A glutamine on a helix of the target, a DinB-like domain-containing protein from Meiothermus, was the hub of this site, with the starting nanobody reaching it from all three of its binding loops (CDRs). Structures and binding changes here were computed by a model that scores predicted interfaces, and none was measured.

Target: MEYPEQEKFVHAGLTKALLSGLEMAFEGDETNQSYGWYNGLLFSLEPLSAAQAGQSITEGGSTIAAHADHALLTLRVVLAMLNNQRIEADWQSSWKLRQLSEAEWNQLKSELRQQYQATRALIQEKPFWRETELTQMIHHIAHTAYHASAIRQILRSAP

Starting nanobody: QVQLVETGGGLVQPGGSLKLSCAASGSISNMFSMGWYRQAPGKQRELVATMFGSGSIISEDSVKGRFTISRDNAKNTVYLQMNSLKPEDTAVYYCNAIVVGPRVEAYWGQGTQVTVSS

Folding the sequences together gives this model.
């Protein structure tokens, strides 16, 4: 056993904190009213049609769908890391999404939800954290919150 | 918290016109979009036309030039003027709104039937 009883307690607390951060970024304040008043990434996207997700603040700016697609790509990279795998990411193409069919949009939302749940499950089962893995998880949480905020700003920029 | 009520549906002959109304009531601050979708029997619900808070409009290609969406902000009402109606326009027409408060929420009306037949 590489972790004494005190280190197991610290590890459990770290796991809890990471899951809480992911929950805030992806779902929002579902269970804790004091952290915020708004949906995270997933629940901000759920009510939208493909036409609505094609909106941006300015002509030529990033659309809601582009933010969602970029967040999905980031999640795929993190999930691969948690599975001790690497994937190649086309970061430039993930920003160019302008128009999706309803089917493509629903598939994107479904995949984002599935990848999020898979990531949560791997975090719960992870026996120890390398420093680089922790750093990437923290960056991912922050990056996801950034996209959720950008999406909400597009949604609120009307009238 | 938001109620949408559609009116103006009915039976009309090909080439005719109808005007649909959707009145919103309740907690309607921060309306992102308000518009119309339709669902024909056995088909999925599809966009007809929607207007965003900025005044921007998106319409399905098959209705461009025939259908016009407009808004009366004082009444929180959107209208769909439907001209040159075709049998293919037969569907239940639903009003939809996206409201952005603490949560992003979609609201739907009960629907109004539009039937175009000769």
């Amino acid at each position: 056993m590489e972790y004494p009883e005190q280190e197991k307690f610290v590890h459990a607390g770290l796991t809890k904190a990471l899951l809480s951060g992911l929950e805030m970024a992806f779902e929002g304040d579902e269970t804790n009213q004091s952290y915020g008043w708004y949906n995270g990434l997933l629940f901000s996207l759920e009510p939208l049609s493909a036409a609505q997700a094609g909106q941006s603040i300015t002509e030529g700016g990033s659309t809601i769908a582009a933010h969602a697609d970029h967040a999905l790509l980031t999640l795929r990279v993190v999930l691969a890391m948690l599975n001790n795998q690497r994937i190649e990411a086309d970061w430039q193409s993930s920003w160019k999404l302008r128009q999706l069919s309803e089917a493509e949009w629903n598939q994107l939302k479904s995949e984002l939800r599935q990848q999020y749940q898979a990531t949560r499950a791997l975090i719960q089962e992870k026996p120890f954290w390398r420093e680089t893995e922790l750093t990437q998880m923290i960056h991912h949480i922050a990056h996801t919150a950034y996209h959720a905020s950008a999406i909400r700003q597009i949604l609120r920029s009307a009238p | 918290q938001v109620q949408l009520v559609e009116t103006g549906g009915g039976l009309v002959q090909p080439g005719g016109s109808l005007k649909l109304s959707c009145a919103a009531s309740g907690s309607i601050s921060n309306m992102f979009s308000m518009g119309w979708y339709r669902q024909a029997p056995g088909k999925q619900r599809e966009l007809v036309a929607t207007m965003f808070g900025s005044g921007s409009i998106i319409s399905e290609d098959s209705v461009k030039g025939r259908f016009t969406i407009s808004r009366d902000n004082a009444k929180n009402t959107v209208y769909l003027q439907m001209n040159s109606l075709k049998p293919e326009d037969t569907a239940v027409y639903y009003c939809n709104a996206i409201v952005v408060g603490p949560r992003v929420e979609a609201y739907w009306g009960q629907g109004t039937q539009v039937t175009v037949s000769s």

Numbering runs sequentially along each chain, without an antibody scheme. The glutamine, Gln52, took hydrogen bonds from the binder's Ser33 and Asn96, while the binder's Phe32, Phe52 and Ile98 packed around it.

## Mutant 1: V104H

The binder's Val104, in CDR3, rested against the target's Ser44, Pro47 and Leu155. With V104H, the mutant scored far below the starting design. The model could not place it reliably, perhaps because a larger, polar ring fitted poorly between proline and leucine.

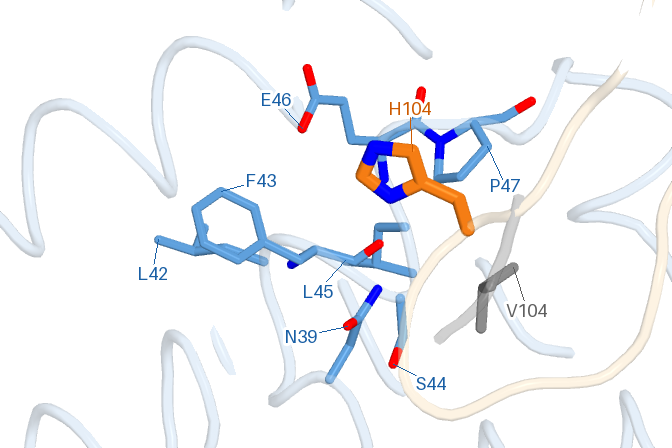
V104H overlaid on the earlier pose near the target's Ser44 and Pro47, with the old side chain gray, the new one orange and target residues blue. In every panel, a dashed line is a polar contact in that particular model; a bond that most other predictions lack is treated as absent in the text.

## Mutant 2: F52L and R103V

F52L replaced a CDR2 ring lying against the target's Gln52 and Gln55. R103V removed a CDR3 arginine that hydrogen-bonded to the target's Asn39 and Asp29 backbone. The pair underperformed badly in silico and gave no dependable pose. Losing either the flat ring or the long hydrogen-bond donor could have been responsible.

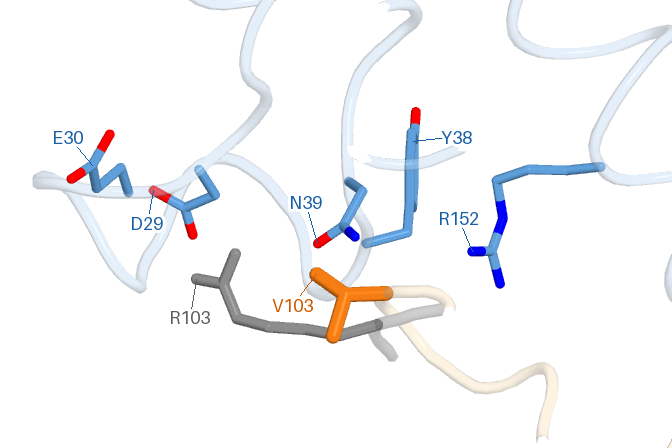
R103V overlaid on the earlier pose, near the target's Asp29 and Asn39.

## Mutant 3: N30Y

In CDR1, Asn30 only grazed the target's Arg156. N30Y improved the modelled interface and became the best design so far. The tyrosine packed against Arg156 and hydrogen-bonded to the target's Ser157 backbone. Its ring probably suited arginine's long, flat-ended side chain, while its hydroxyl offered a polar anchor.

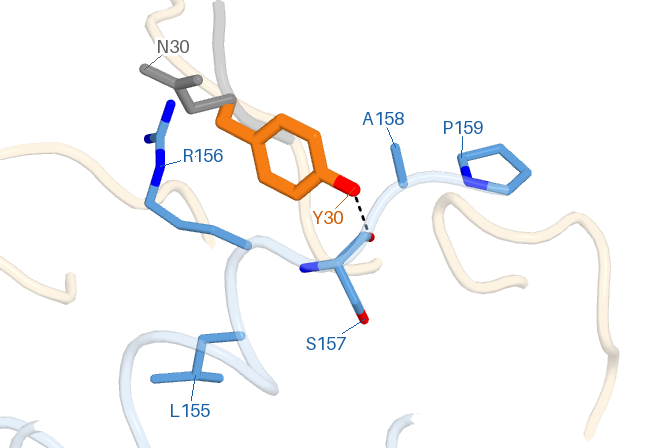
N30Y beside the target's Arg156 and Ser157.

## Mutant 4: Y30E and F52Y

Y30E exchanged that tyrosine, with its Arg156 and Ser157 contacts, for an acid. F52Y added a hydroxyl to the ring on the target's Gln52 and Gln55. This mutant scored far below the best design so far, and its position on the target was uncertain. Any attraction between glutamate and arginine apparently failed to offset the lost ring or the added hydroxyl.

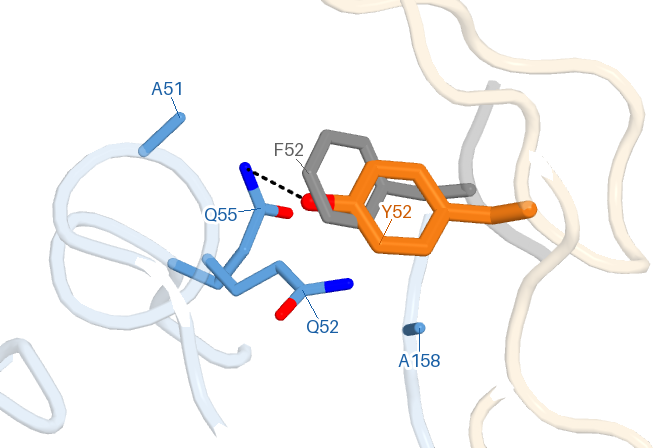
F52Y near the target's Gln52 and Gln55.

## Mutant 5: Y30F and P102F

Y30F took the hydroxyl off the tyrosine contacting the target's Arg156 and Ser157. P102F replaced a CDR3 proline whose backbone hydrogen-bonded to that of the target's Asn39. The modelled interface deteriorated sharply. Phe30 still lay on Arg156 and Phe102 met the target's Tyr38, but neither kept its predecessor's hydrogen bond. Proline's rigidity may also have helped shape the loop.

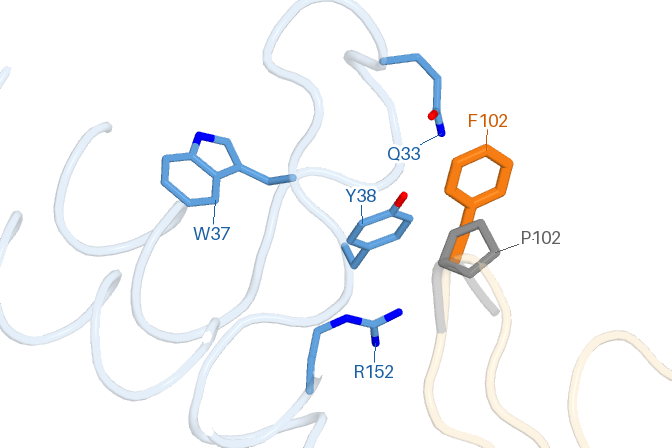
P102F near the target's Trp37 and Tyr38.

## Mutant 6: Y30L and G53K

Y30L put leucine where tyrosine met the target's Arg156 and Ser157, and G53K lengthened a CDR2 glycine that brushed the target's Pro159. Together they underperformed in silico. Leucine kept the Arg156 packing without the hydrogen bond, while lysine only skimmed the target's tail, Ser157 to Pro159. The added charge seemed to find nothing to make up for the loss.

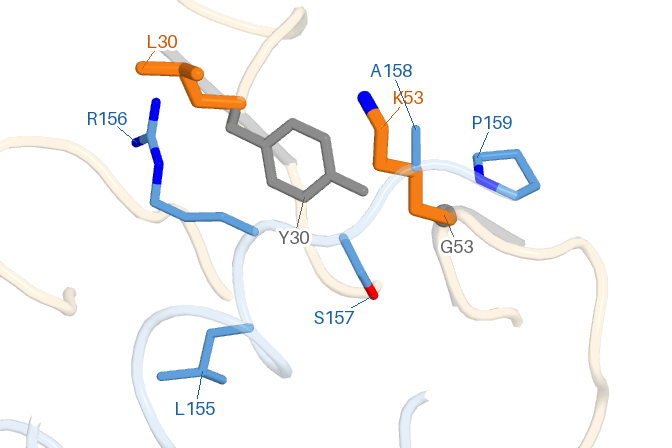
Y30L and G53K along the target's Arg156 to Pro159.

## Mutant 7: G101W and V104L

The backbone of CDR3's Gly101 hydrogen-bonded to the target's Arg152. Val104 packed on the target's Ser44, Pro47 and Leu155, and its backbone now bonded to Asn39. G101W with V104L scored far below the best design so far. No reliable pose emerged, possibly because the extra bulk crowded a closely fitted loop.

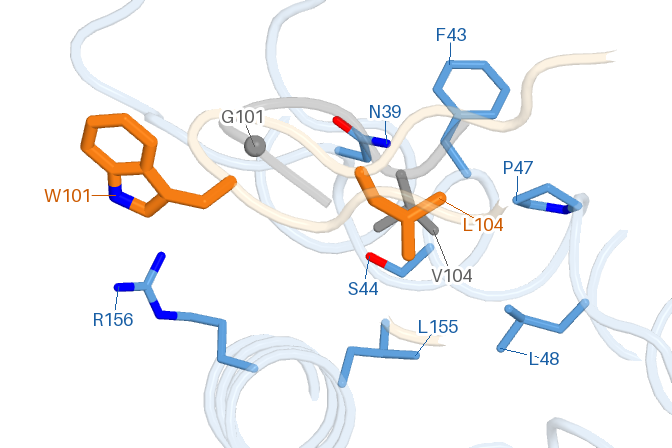
V104L and G101W near the target's Ser44, Pro47, Leu155 and Arg156.

## Mutant 8: F32S and G53L

F32S shrank the CDR1 side chain covering the target's Gln52, Gln55 and Leu155, while G53L enlarged the glycine near the target's Pro159. The mutant underperformed by a wide margin in silico, and the model could not settle on a complex. Serine may have left a gap, though the leucine could also have interfered.

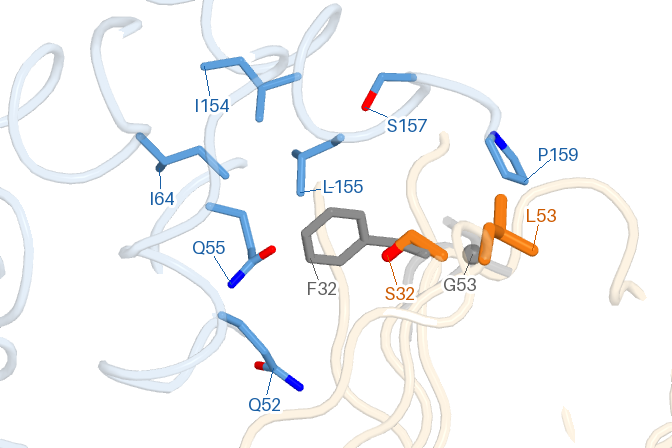
F32S and G53L overlaid on the earlier pose, near the target's Gln52, Leu155 and Pro159.

## Mutant 9: A106F

Ala106, late in CDR3, sat against the target's Pro47. After A106F, the design scored far lower and lacked a trustworthy pose. A methyl group probably filled the available space, leaving too little for a phenyl ring.

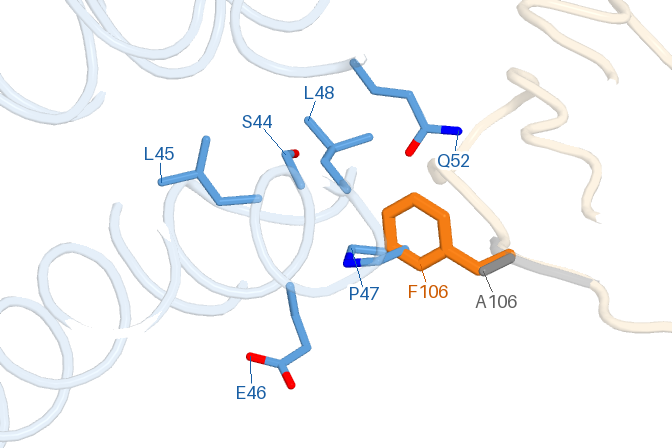
A106F overlaid on the earlier pose, beside the target's Pro47.

## Mutant 10: S56R and I58V

Both replacements fell in CDR2, where Ser56 grazed the target's Gln55 and Ile58 packed on its Ala51. S56R with I58V outperformed the best design so far in silico and took its place. The new side chains explained little: arginine only brushed Gln55, and valine lightly touched Ala51 and Gln55. However, the binder's Ser54 gained a hydrogen bond to the target's Pro159 backbone, so the loop may have settled differently.

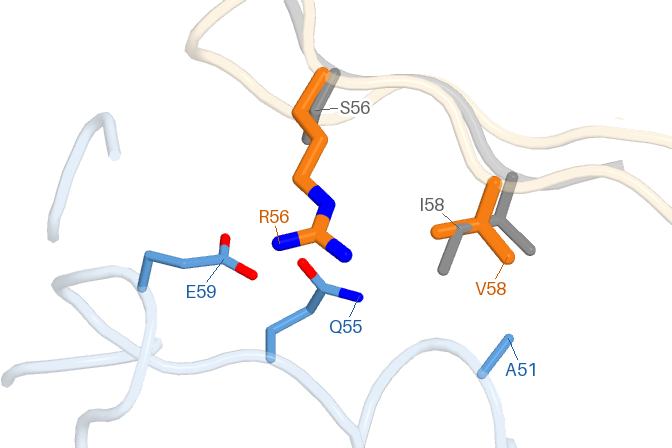
I58V and S56R near the target's Ala51, Gln55 and Glu59.

## Mutant 11: V58A and G101A

V58A trimmed the valine lightly touching the target's Ala51 and Gln55. G101A added a methyl where the binder's backbone bonded to the target's Arg152. The modelled interface deteriorated greatly. Both alanines made only faint contact and the Arg152 bond disappeared, as did the bonds from the binder's Tyr30 to Ser157 and Pro102 to Asn39. Even a methyl may have distorted CDR3, although V58A was not ruled out.

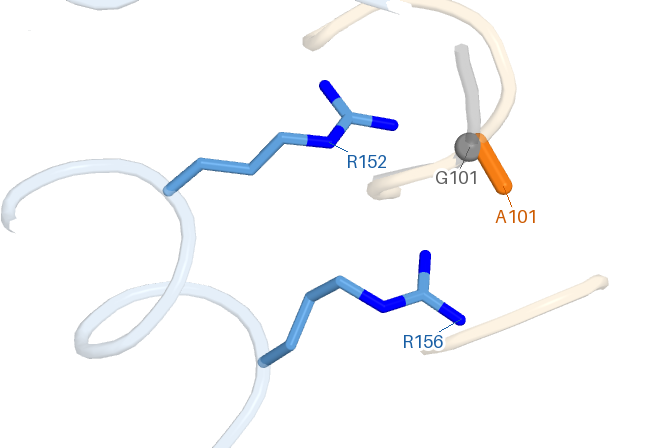
G101A near the target's Arg152 and Arg156.

## Mutant 12: F32Q

F32Q made the binder's contact with the target's Gln52, Gln55 and Leu155 polar. It scored far below the best design so far. The glutamine hydrogen-bonded to Gln55 and still touched Leu155, but no longer packed on Gln52. Elsewhere, the binder's Tyr30 and Asn96 lost their hydrogen bonds and Ile98 left the target's Pro47. The ring had apparently steadied the surrounding interface in a way a new hydrogen bond could not.

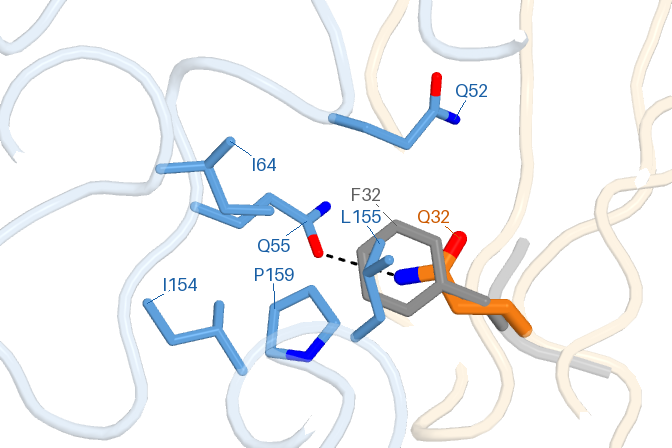
F32Q among the target's Gln52, Gln55 and Leu155.

## Mutant 13: S54T and I98A

The binder's Ser54 packed on the target's Ala158 and bonded to its Pro159 backbone, while CDR3's Ile98 lay across the target's Pro47, Leu48 and Gln52. S54T with I98A underperformed in silico. Threonine packed on Ser157 and Ala158 without the hydrogen bond, and alanine barely reached Gln52. The binder's Arg56 gained bonds to the target's Ser56 and Ile57 backbone, but framework Tyr37 stopped packing on the target's Ser49. Uncovering the nonpolar Pro47 and Leu48 was the likeliest cost.

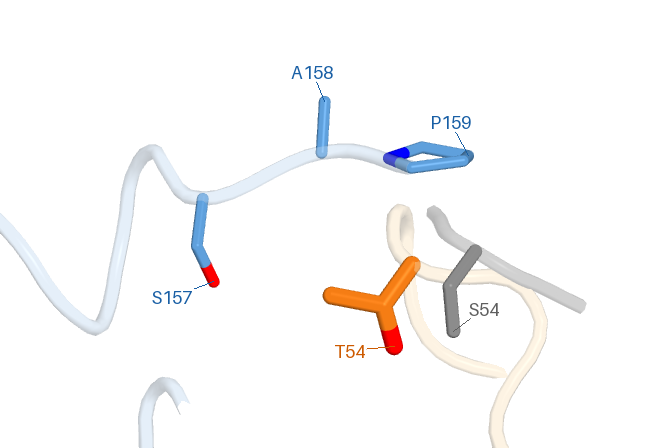
S54T beside the target's Ser157, Ala158 and Pro159.

## Mutant 14: S33D and R103Y

S33D charged the CDR1 serine that hydrogen-bonded to the target's Gln52. R103Y replaced the arginine that bonded to the target's Asp29 backbone and packed on its Asn39. The result scored far below the best design so far, with no convincing pose. Burying an acid could have been costly, as could removing a positive charge near the target's acidic Asp29 and Glu30.

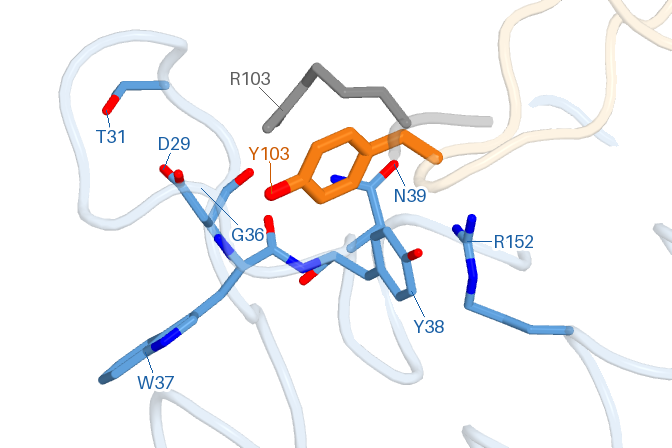
R103Y overlaid on the earlier pose, near the target's Asp29 and Asn39.

## Mutant 15: F32W and S54T

F32W enlarged the ring on the target's Gln52, Gln55 and Leu155, and S54T altered the serine contacting its Ala158 and Pro159. The modelled interface improved, making this the best design so far.

Tryptophan kept the old contacts, extended to the target's Ile64 and Ile154, and hydrogen-bonded to Ser157 and the Ile154 backbone. Threonine packed on Ser157. The binder's Arg56 also bonded to the target's Ser56 backbone, and Val104 reached Arg152. A broad ring carrying an NH donor plausibly suited this partly polar pocket, though F32W was never tested alone.

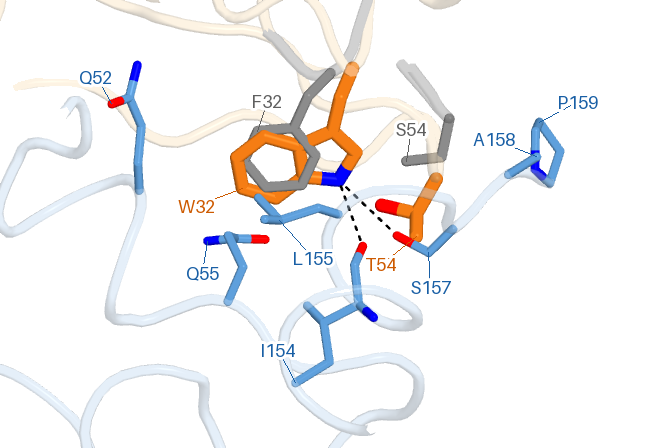
F32W and S54T near the target's Gln52, Ile154, Leu155 and Ser157.

## Mutant 16: G101L and E105N

G101L replaced the glycine bonded to the target's Arg152, and E105N neutralized a CDR3 glutamate that grazed its Pro47. In silico, the mutant underperformed heavily. Asparagine remained peripheral. Leucine packed on the target's Arg156, but the Arg152 bond vanished along with the backbone link from the binder's Pro102 to Asn39. Alanine had shown those same losses, suggesting that the loop depended on glycine's conformational freedom.

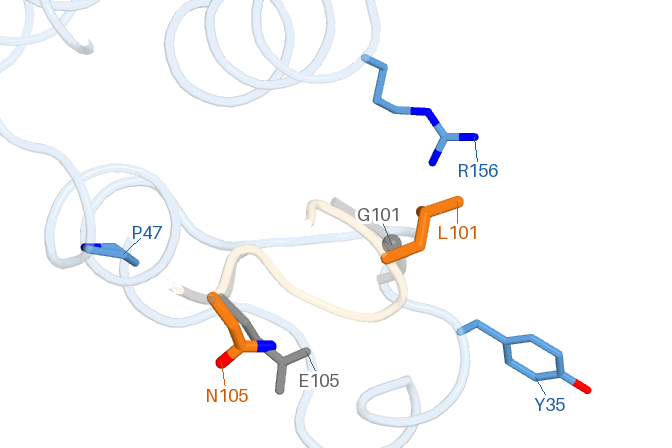
G101L and E105N near the target's Arg156 and Pro47.

## Mutant 17: Y30D and R56H

Y30D removed the ring contacting the target's Arg156 and Ser157, and R56H replaced the arginine bonded to the target's Ser56 and Ile57 backbone. The modelled interface deteriorated steeply. Aspartate found no lasting contact, and histidine packed on the target's Pro159 instead. The binder's Trp32 lost Ile64, Ile154 and its Ser157 bond. New contacts formed, including one from Trp32 to the target's Leu155 backbone, but the shorter side chains had probably let the binder shift.

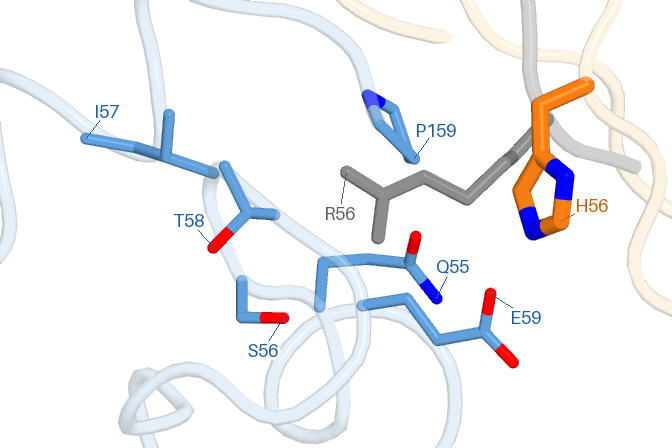
R56H near the target's Ser56, Ile57 and Pro159.

## Mutant 18: G53N and G101L

The binder's Gly53 skimmed the target's Ser157 to Pro159, and Gly101 bonded to its Arg152. G53N with G101L scored far below the best design so far. Asparagine added no firm contact, and leucine again traded the Arg152 bond for packing on Arg156. The binder's Tyr30 gained a bond to the Arg156 backbone, but Trp32 lost its Ser157 bond, Pro102 its Asn39 link and Val104 its Arg152 packing. The recurring pattern pointed toward position 101.

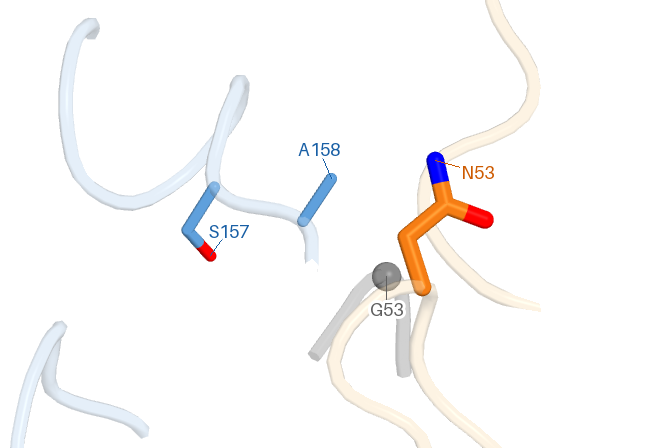
G53N beside the target's Ser157 and Ala158.

## What this target wants

The best design overall was mutant 15, carrying N30Y, F32W, S54T, S56R and I58V. It scored far above the start, with a confidently predicted interface.

Final nanobody: QVQLVETGGGLVQPGGSLKLSCAASGSISYMWSMGWYRQAPGKQRELVATMFGTGRIVSEDSVKGRFTISRDNAKNTVYLQMNSLKPEDTAVYYCNAIVVGPRVEAYWGQGTQVTVSS

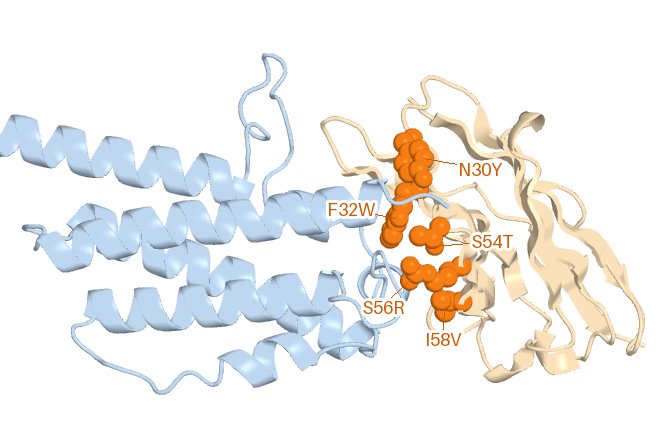
The final complex, with the target pale blue, the binder pale orange and side chains that differ from the start as orange spheres.

The predictions favored aromatic CDR1 side chains that could also hydrogen-bond: tyrosine at 30 against the target's Arg156 and Ser157, and tryptophan at 32 between its Gln52, Ile154 and Leu155. Around the target's Gln52, they supported keeping the binder's polar Ser33 and Asn96 and its nonpolar Phe52 and Ile98. In CDR2, the binder's Arg56 reached the target's backbone, though its benefit, like that of Thr54 and Val58, was never isolated.

In CDR3, the predictions favored the original Gly101, Pro102 and Arg103 facing the target's Arg152 and Asn39, with compact, nonpolar Val104 and Ala106 against its Pro47. They argued against bulk at 104 or 106, a polar replacement for the ring at 32, and, on evidence from paired replacements only, acids at 30 or any side chain at 53 or 101.